Researcher: The starting design is a nanobody against acetolactate synthase from Rhodobacterales, possibly just one domain of it.

Target: MVPVPSGQHVELTEVLLDDTPGETWARFRFVAPQIARDGGDISYETAIADMDALCRGLILPYLEEYDLDPRRIVISLSDRDVPFGAADPDATQFFEAYRPNAADCIWEEF

Nanobody: DVQLVESGGGLVQPGGSLRLSCAASESLSSSDAMAWYRQGPGEQRELVAVINYYGRTLYADSVKGRFTISRDNAKNMVYLLMSNLRPEDTAVYYCNRFSGGPWGQGTQVTVSS

Structure prediction before any mutation:
């Protein structure tokens, strides 16, 4: 369990390096059952703060530890385990992208 | 599997406009974010614009103020309205889910006088 501001349950399930967009994206994929449209109580607005905290508190240290230098960090939260690249119309997924800047995650336009 | 088909490309003069369409074979109501990318001749693919399910948008600096991404979730469509086109916008344009997935064949946009 990874601590986040909302207190919801968030579990990192996969880290991928993805070069298909034309630059290296580090995709950090989490399962967060409480964002579900049916029965969940975590909104996208609440989850934004959680994703910001994940980026700074977990992802930046991970990048340093493994000597990774991606152009973008992409965080995904999914209410259920959906394979990368697969579609599940019943799943709830939230995404955010960041540019890493030494000790910070910059949430900005491209 | 969701299949994405790009259309709406063509030959246009500088300063012109085009609207690209991206048709999905299945519902996009999975809360996925959608993106347009482009790849010029001999160049790497680059991200152009993103729109999430809730309507929030991000744009590459090179197209900001000229391009508009939009989506119609009921019709499973994503659009890219391109205005004030320049020769450097010449590329094959692709849509894809921001979460990843197979790439389509794209639609060619050529901006030439």
């Amino acid at each position: 369990m990874v601590p986040v501001p909302s207190g919801q349950h968030v579990e990192l399930t996969e880290v991928l390096l993805d070069d298909t967009p034309g630059e290296t994206w580090a995709r950090f994929r989490f399962v967060a059952p409480q964002i579900a449209r049916d029965g969940g109580d975590i909104s996208y607005e609440t989850a934004i703060a959680d994703m910001d905290a994940l980026c700074r508190g977990l992802i930046l240290p991970y990048l340093e530890e493994y000597d990774l230098d991606p152009r973008r960090i992409v965080i995904s939260l999914s209410d259920r385990d959906v394979p990368f690249g697969a579609a599940d119309p019943d799943a709830t997924q939230f995404f955010e992208a960041y540019r890493p800047n030494a000790a910070d995650c910059i949430w900005e336009e491209f | 599997d969701v299949q994405l088909v790009e259309s709406g490309g063509g030959l246009v003069q500088p300063g012109g406009s085009l609207r690209l369409s991206c048709a999905a074979s299945e519902s996009l109501s999975s809360s996925d974010a959608m993106a347009w990318y482009r790849q010029g001749p001999g160049e790497q693919r680059e991200l152009v614009a993103v729109i999430n399910y809730y309507g929030r948008t991000l744009y590459a600096d090179s197209v900001k103020g000229r391009f508009t991404i939009s989506r119609d979730n009921a019709k499973n469509m994503v659009y890219l309205l391109m205005s004030n086109l320049r020769p450097e916008d010449t590329a094959v344009y692709y849509c894809n889910r921001f979460s990843g997935g197979p790439w389509g064949q794209g639609t060619q946009v050529t901006v030439s006088s």

How does it sit?

Modeller: All structures and binding effects here are computed, and only experiments could confirm them. With each chain numbered sequentially, CDR3 lies on the target's strands, its Phe98 against target Trp25, Val74, Phe95 and Ala97. CDR1 reaches target Arg37. In CDR2, Arg56 forms a salt bridge with target Glu96, and Leu58 rests on target Glu108 and Phe110. This design is our first parent.

Researcher: Binder Gly100 grazes target Arg27, Phe84 and Gly85. Is Gly100→Met a gain, a loss or neutral for binding?

Modeller: A predicted loss. Methionine packs on target Phe84, so the contacts don't explain the drop.

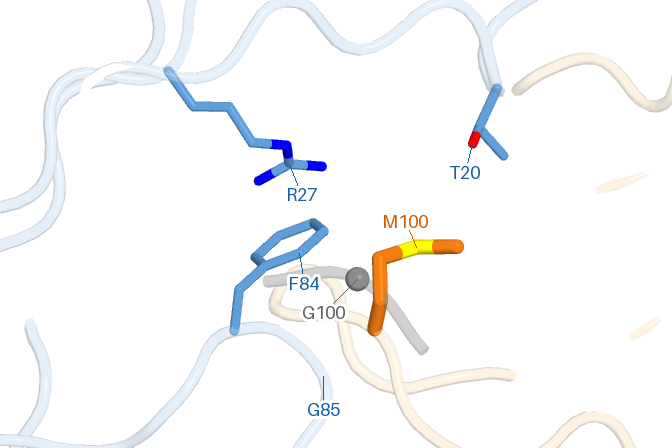
Gly100→Met near target Arg27, Phe84 and Gly85, with the old side chain gray, the new one orange and target residues blue. Throughout, dashed lines are the polar contacts of just the one model drawn; some don't hold up in repeat predictions, and the text doesn't count them.

Researcher: Binder Arg97 hydrogen-bonds to the backbone of target Gly85 and Ala86. Does Arg97→Asn hold on as well?

Modeller: No, less well in the model. Asparagine only brushes target Gly85, probably too short to grip that loop, although binder Ala33 gains packing on target Phe95.

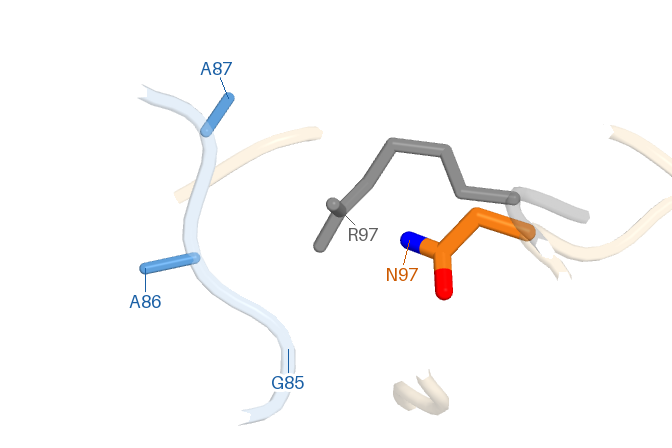
Arg97→Asn beside target Gly85, Ala86 and Ala87.

Researcher: At that same loop contact, is Arg97→Asp predicted to bind more strongly?

Modeller: No, it appears weaker. Aspartate makes no lasting contact, plausibly because it is short and cannot donate hydrogen bonds to backbone carbonyls.

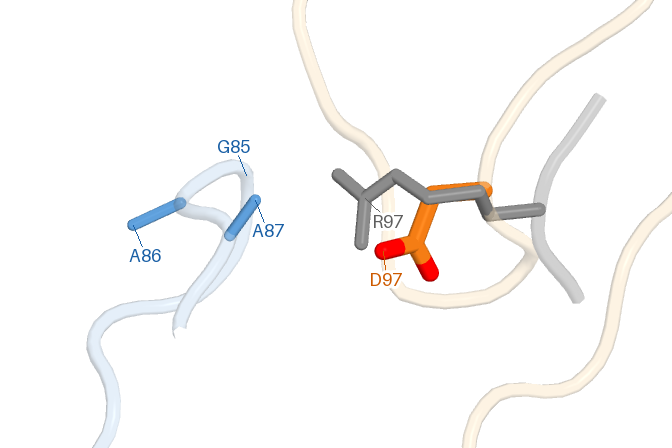
Arg97→Asp beside target Gly85, Ala86 and Ala87.

Researcher: What would you expect from Ser29→Leu + Tyr59→Phe + Arg97→Tyr? Besides Arg97's loop bonds, Ser29's backbone bonds to target Arg37, and Tyr59 skims target Phe110.

Modeller: Probably little difference. The pose shifts: Leu29 keeps its bond, Phe59's backbone bonds to target Arg72, and Tyr97 packs on target Ala87. New contacts may offset the lost ones. The parent stays.

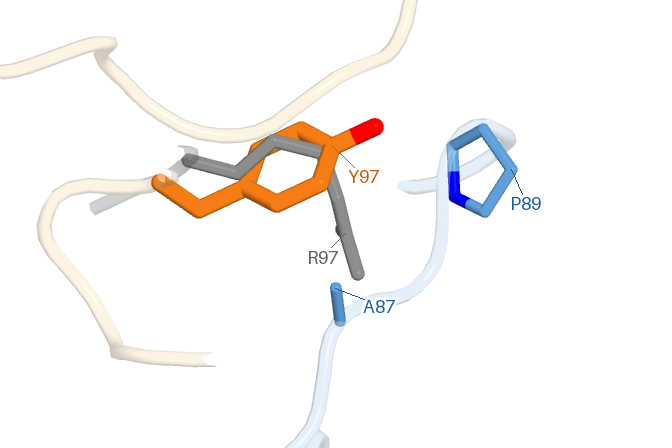
Arg97→Tyr near target Ala87 and Pro89, with the old binder overlaid on the new pose.

Researcher: Binder Ser31 bonds to target Arg37 and packs on Gln93, Asp32 grazes target Phe95, and Arg56 pairs with target Glu96. Is binding lower or higher after Ser31→Lys + Asp32→Tyr + Arg56→Ala?

Modeller: Much lower by prediction, with no reliable pose. Removing the salt bridge or putting lysine near target Arg37 could hurt, but the effects can't be separated.

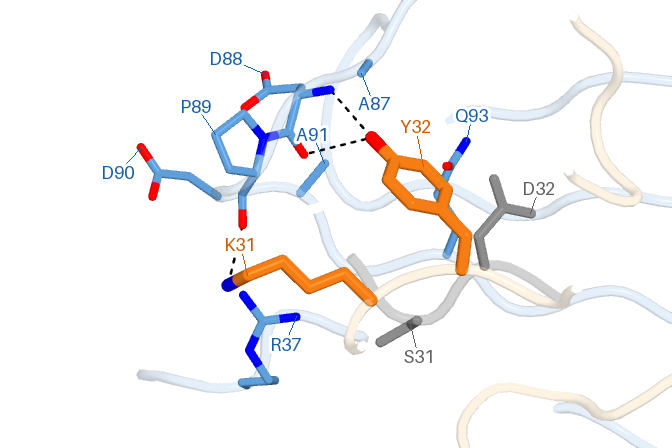
Ser31→Lys and Asp32→Tyr near target Arg37, Pro89 and Gln93.

Researcher: Binder Ser30 lightly touches target Arg37 and the loop around Pro89, Ser31 bonds to that arginine, and Ser99 packs on target Phe95. True or false: Ser30→Arg + Ser31→Ile + Ser99→Arg boosts affinity.

Modeller: False; predicted affinity falls sharply, and the placement becomes uncertain. Extra positive charge near the target's arginines is one possible cause.

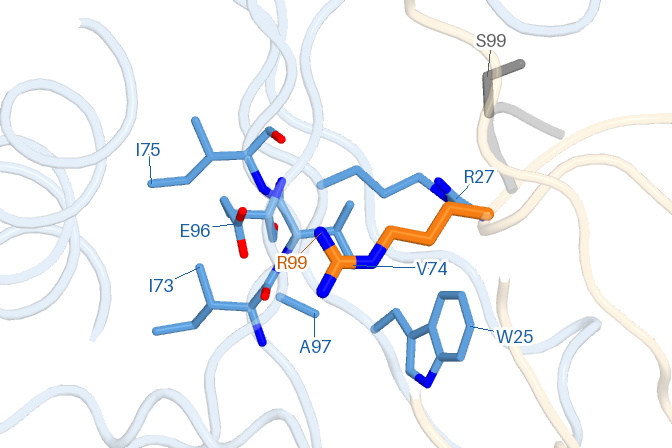
Ser99→Arg overlaid on the parent's pose, near target Trp25, Arg27 and Val74.

Researcher: Ser29→Ile + Ser99→Glu changes the serines touching target Arg37 and Phe95. Gain, loss or neutral?

Modeller: Neutral in the model. Ile29 trades its bond for packing on target Asp88 and Pro89. Glu99 forms a salt bridge with target Arg29 and packs on Phe84, so an acid seems tolerable here. Neither change is kept.

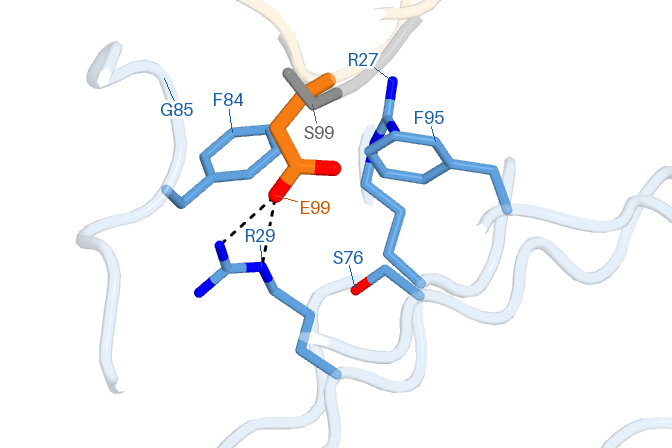
Ser99→Glu among target Arg27, Arg29, Phe84 and Phe95.

Researcher: With Ser99→Trp alone, again beside target Phe95, does the binder hold on as well?

Modeller: No, the predicted hold is far weaker, with no convincing pose. The rigid indole is probably too bulky.

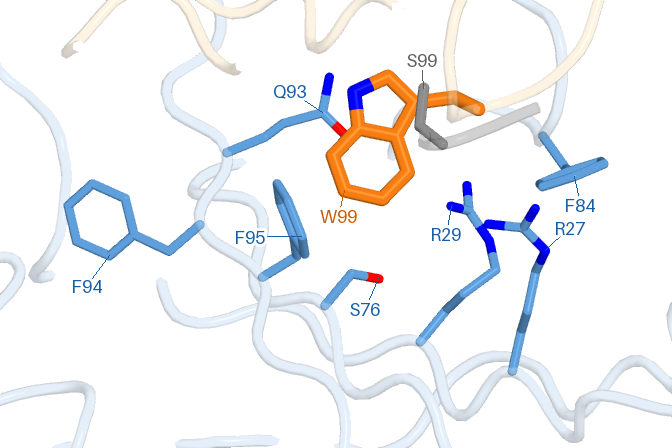
Ser99→Trp near target Arg27, Arg29, Phe84 and Phe95.

Researcher: Binder Ser27 has no stable contact, and Asn52 hydrogen-bonds to target Tyr44. Is Ser27→Tyr + Asn52→Trp predicted to bind more strongly?

Modeller: Yes, it appears stronger and becomes the parent. Tyr27 just reaches target Pro89, and Trp52 skims target Phe95 and Glu96. Framework Arg45 and Trp103 gain hydrogen bonds to target Thr20, while some packing on target Phe94 and Phe95 goes. The binder may sit better overall, but neither change can be credited alone.

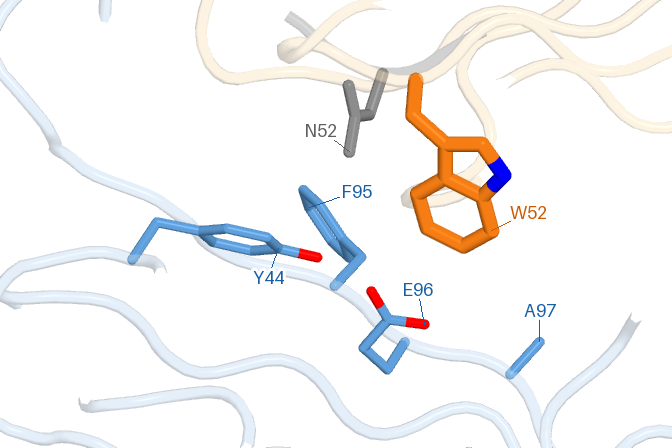
Asn52→Trp near target Tyr44, Phe95 and Glu96.

Researcher: On this parent, what would Ser99→Arg alone do at the contact with target Phe95?

Modeller: Probably weaken binding greatly; no dependable pose emerges. A long cation likely fits poorly near target Arg27 and Arg29, where glutamate was tolerated.

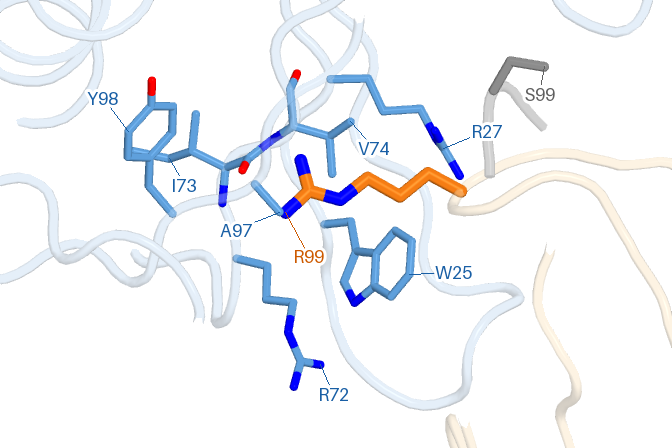
Ser99→Arg overlaid on the parent's pose, near target Trp25, Arg27 and Arg72.

Researcher: Binder Ser31 now only grazes target Arg37 and its surroundings, Tyr54 bonds to target Tyr44 and Glu96, and Gly100 skims target Phe84. Lower or higher after Ser31→Ile + Tyr54→Asn + Gly100→Tyr?

Modeller: Essentially the same predicted binding, so the parent stays. Tyr100 bonds to target Asp18 and Arg27 and packs on Phe84. But Ile31 loses contact, Asn54 keeps only packing on target Tyr44, and framework Tyr37 leaves target Pro21 and Trp25. These effects may cancel.

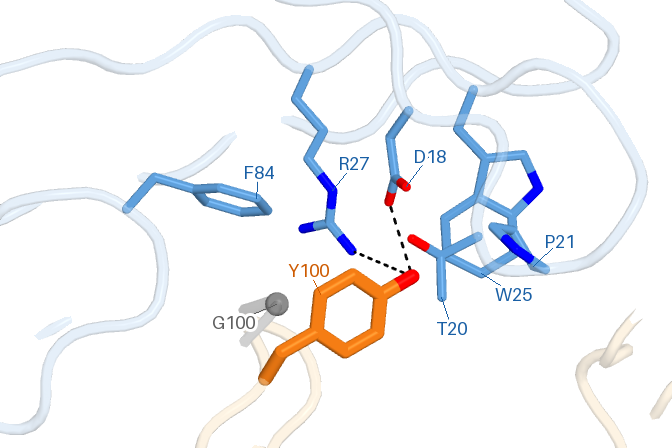
Gly100→Tyr among target Asp18, Thr20, Arg27 and Phe84.

Researcher: Binder Tyr59 brushes target Phe110. True or false: Tyr59→Phe raises affinity.

Modeller: False; computed affinity stays level. Phenylalanine makes the same light contact, suggesting the hydroxyl matters little. It isn't kept.

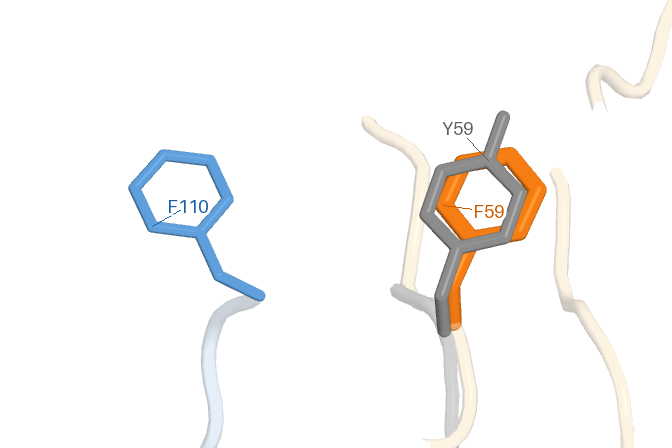
Tyr59→Phe beside target Phe110.

Researcher: Binder Ser31 lies lightly against target Arg37, Tyr54 bonds to target Tyr44 and Glu96, and Gly101 grazes target Gly85. How would you label Ser31→Tyr + Tyr54→Trp + Gly101→Asn?

Modeller: A predicted gain, and the new parent. Tyr31 packs on target Arg37, Thr92 and Phe94, and Trp54 on target Tyr44 and Phe94. Asn101 still only grazes, while binder Ser99 gains a backbone bond to target Gly85. Broader aromatic packing plausibly helps, though the changes arrive together.

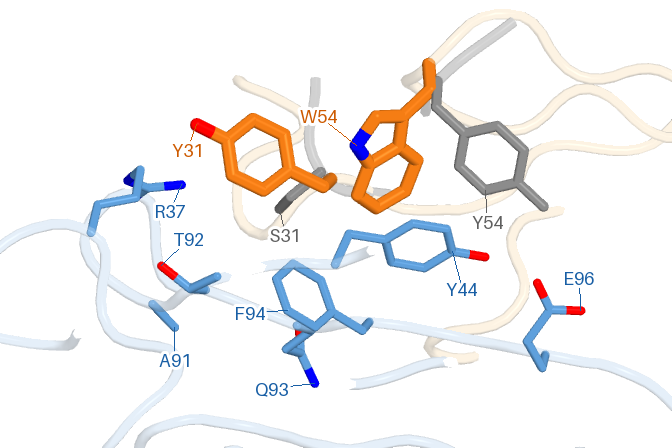
Ser31→Tyr and Tyr54→Trp near target Arg37, Tyr44, Thr92 and Phe94.

Researcher: Trp54→Tyr reverses the change against target Tyr44 and Phe94. Does this mutant hold on as well?

Modeller: Yes, about as well in the model. Tyrosine packs on target Tyr44 without Phe94, so tryptophan probably isn't the main source of the previous gain. The parent keeps Trp54.

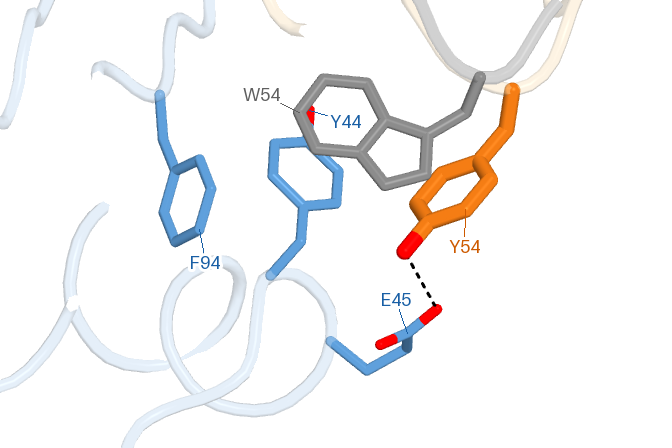
Trp54→Tyr near target Tyr44 and Phe94.

Researcher: Trp54 covers those two rings, while binder Phe98 packs on target Trp25, Val74 and Phe95 and bonds through its backbone to Arg27. Is Trp54→Ala + Phe98→Lys predicted to bind more strongly?

Modeller: No, it appears far weaker, without a trustworthy pose. Placing a charge on that hydrophobic patch is a likely cost, though losing Trp54's ring may contribute.

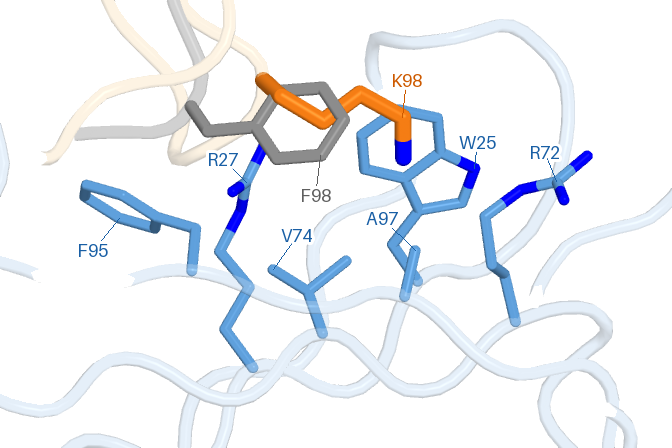
Phe98→Lys overlaid on the parent's pose, among target Trp25, Arg27, Val74 and Phe95.

Researcher: Binder Tyr31 packs on target Arg37, Thr92 and Phe94, and Leu58 on target Glu108 and Phe110. What would Tyr31→Ser + Leu58→Phe do?

Modeller: Probably weaken binding severely, leaving the pose uncertain. Earlier parents manage with Ser31, so crowding by Phe58 is a suspect, but it isn't tested alone.

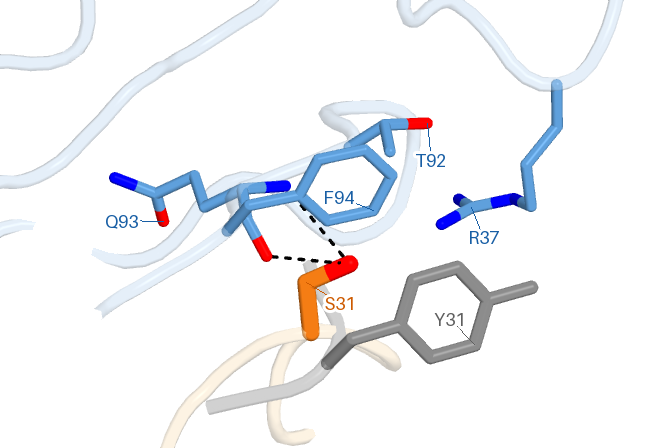
Tyr31→Ser near target Arg37, Thr92 and Phe94.

Researcher: Binder Ser99 bonds to target Gly85 and packs on Phe95, while Gly100 skims target Phe84 and Gly85. Lower or higher after Ser99→Ala + Gly100→Lys?

Modeller: Far lower predicted binding, with no credible placement. Lysine near target Arg27 may be repelled, though the lost serine hydroxyl could also matter.

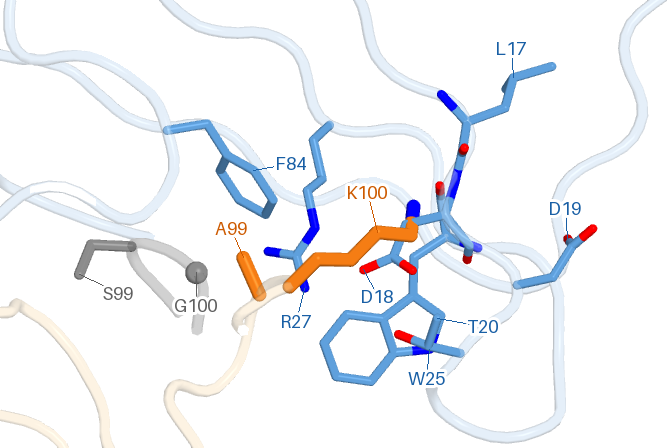
Ser99→Ala and Gly100→Lys overlaid on the parent's pose, near target Asp18, Arg27 and Phe84.

Researcher: Binder Phe98 sits against target Trp25, Val74 and Phe95. True or false: Phe98→Tyr boosts affinity.

Modeller: False; computed affinity drops steeply, and no pose is well supported. Only a hydroxyl is added, which suggests a snug site intolerant of polar groups.

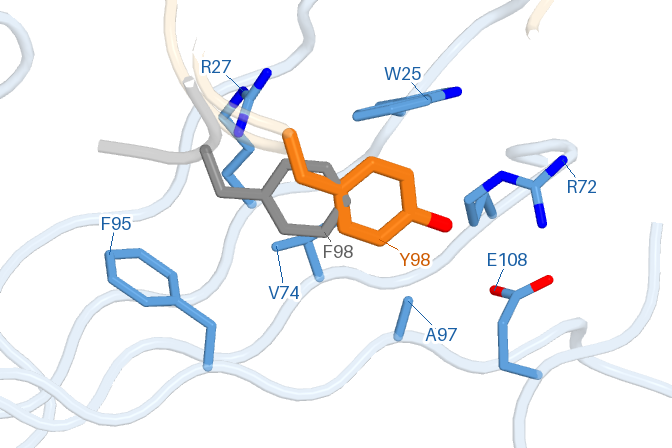
Phe98→Tyr overlaid on the parent's pose, among target Trp25, Val74, Phe95 and Ala97.

Researcher: Binder Pro102 makes no lasting target contact. Is Pro102→Thr a gain, a loss or neutral?

Modeller: A predicted gain, and it is kept. Threonine makes no steady contact either, but neighbouring Asn101 now bonds to and packs on target Asp18, and binder Asp1 packs on target Gly85. Removing proline's backbone constraint may let CDR3 settle.

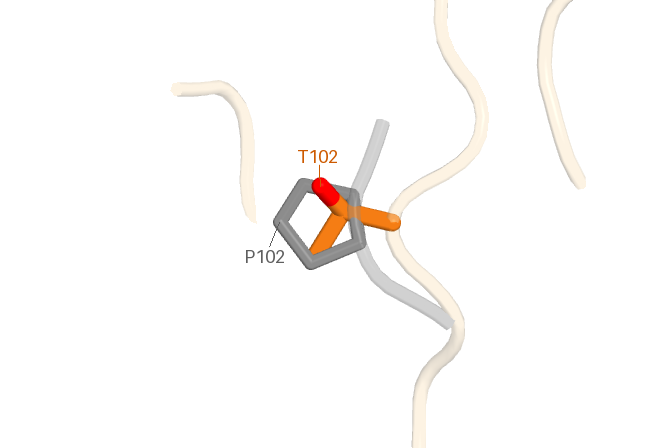
Pro102→Thr, with no target residue close enough to draw.

Researcher: Which design comes out best?

Modeller: That mutant, carrying Ser27→Tyr + Ser31→Tyr + Asn52→Trp + Tyr54→Trp + Gly101→Asn + Pro102→Thr. It is predicted to bind far better than the start, with a confidently modelled interface.

Final design: DVQLVESGGGLVQPGGSLRLSCAASEYLSSYDAMAWYRQGPGEQRELVAVIWYWGRTLYADSVKGRFTISRDNAKNMVYLLMSNLRPEDTAVYYCNRFSGNTWGQGTQVTVSS

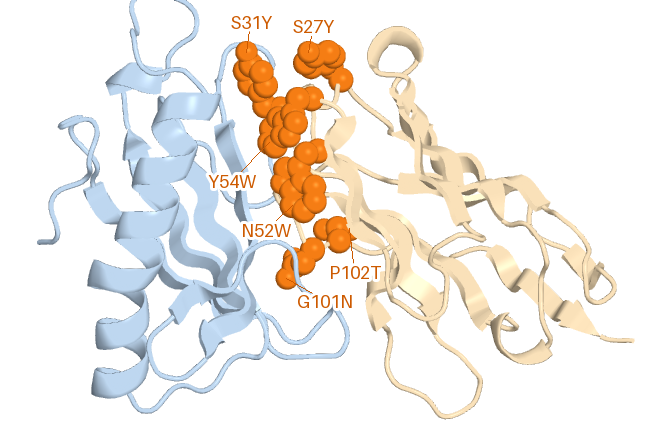
The final complex, target pale blue and binder pale orange, with side chains that differ from the start as orange spheres.

Researcher: So what does this target want from a binder?

Modeller: The predictions favor phenylalanine at binder position 98 against target Trp25 and Phe95, serine at 99, and a side chain at 97 long enough to reach the target's Gly85 loop, preferably arginine. They favor aromatics at 27, 31, 52 and 54, though these arrive in groups and 54 accepts either tyrosine or tryptophan. The best design also retains Arg56 against target Glu96 and Glu108, and Leu58 against target Phe110. Threonine beats proline at 102, perhaps by helping Asn101 reach target Asp18. The predictions argue against polar groups at 98, tryptophan or arginine at 99, asparagine or aspartate at 97, and methionine at 100.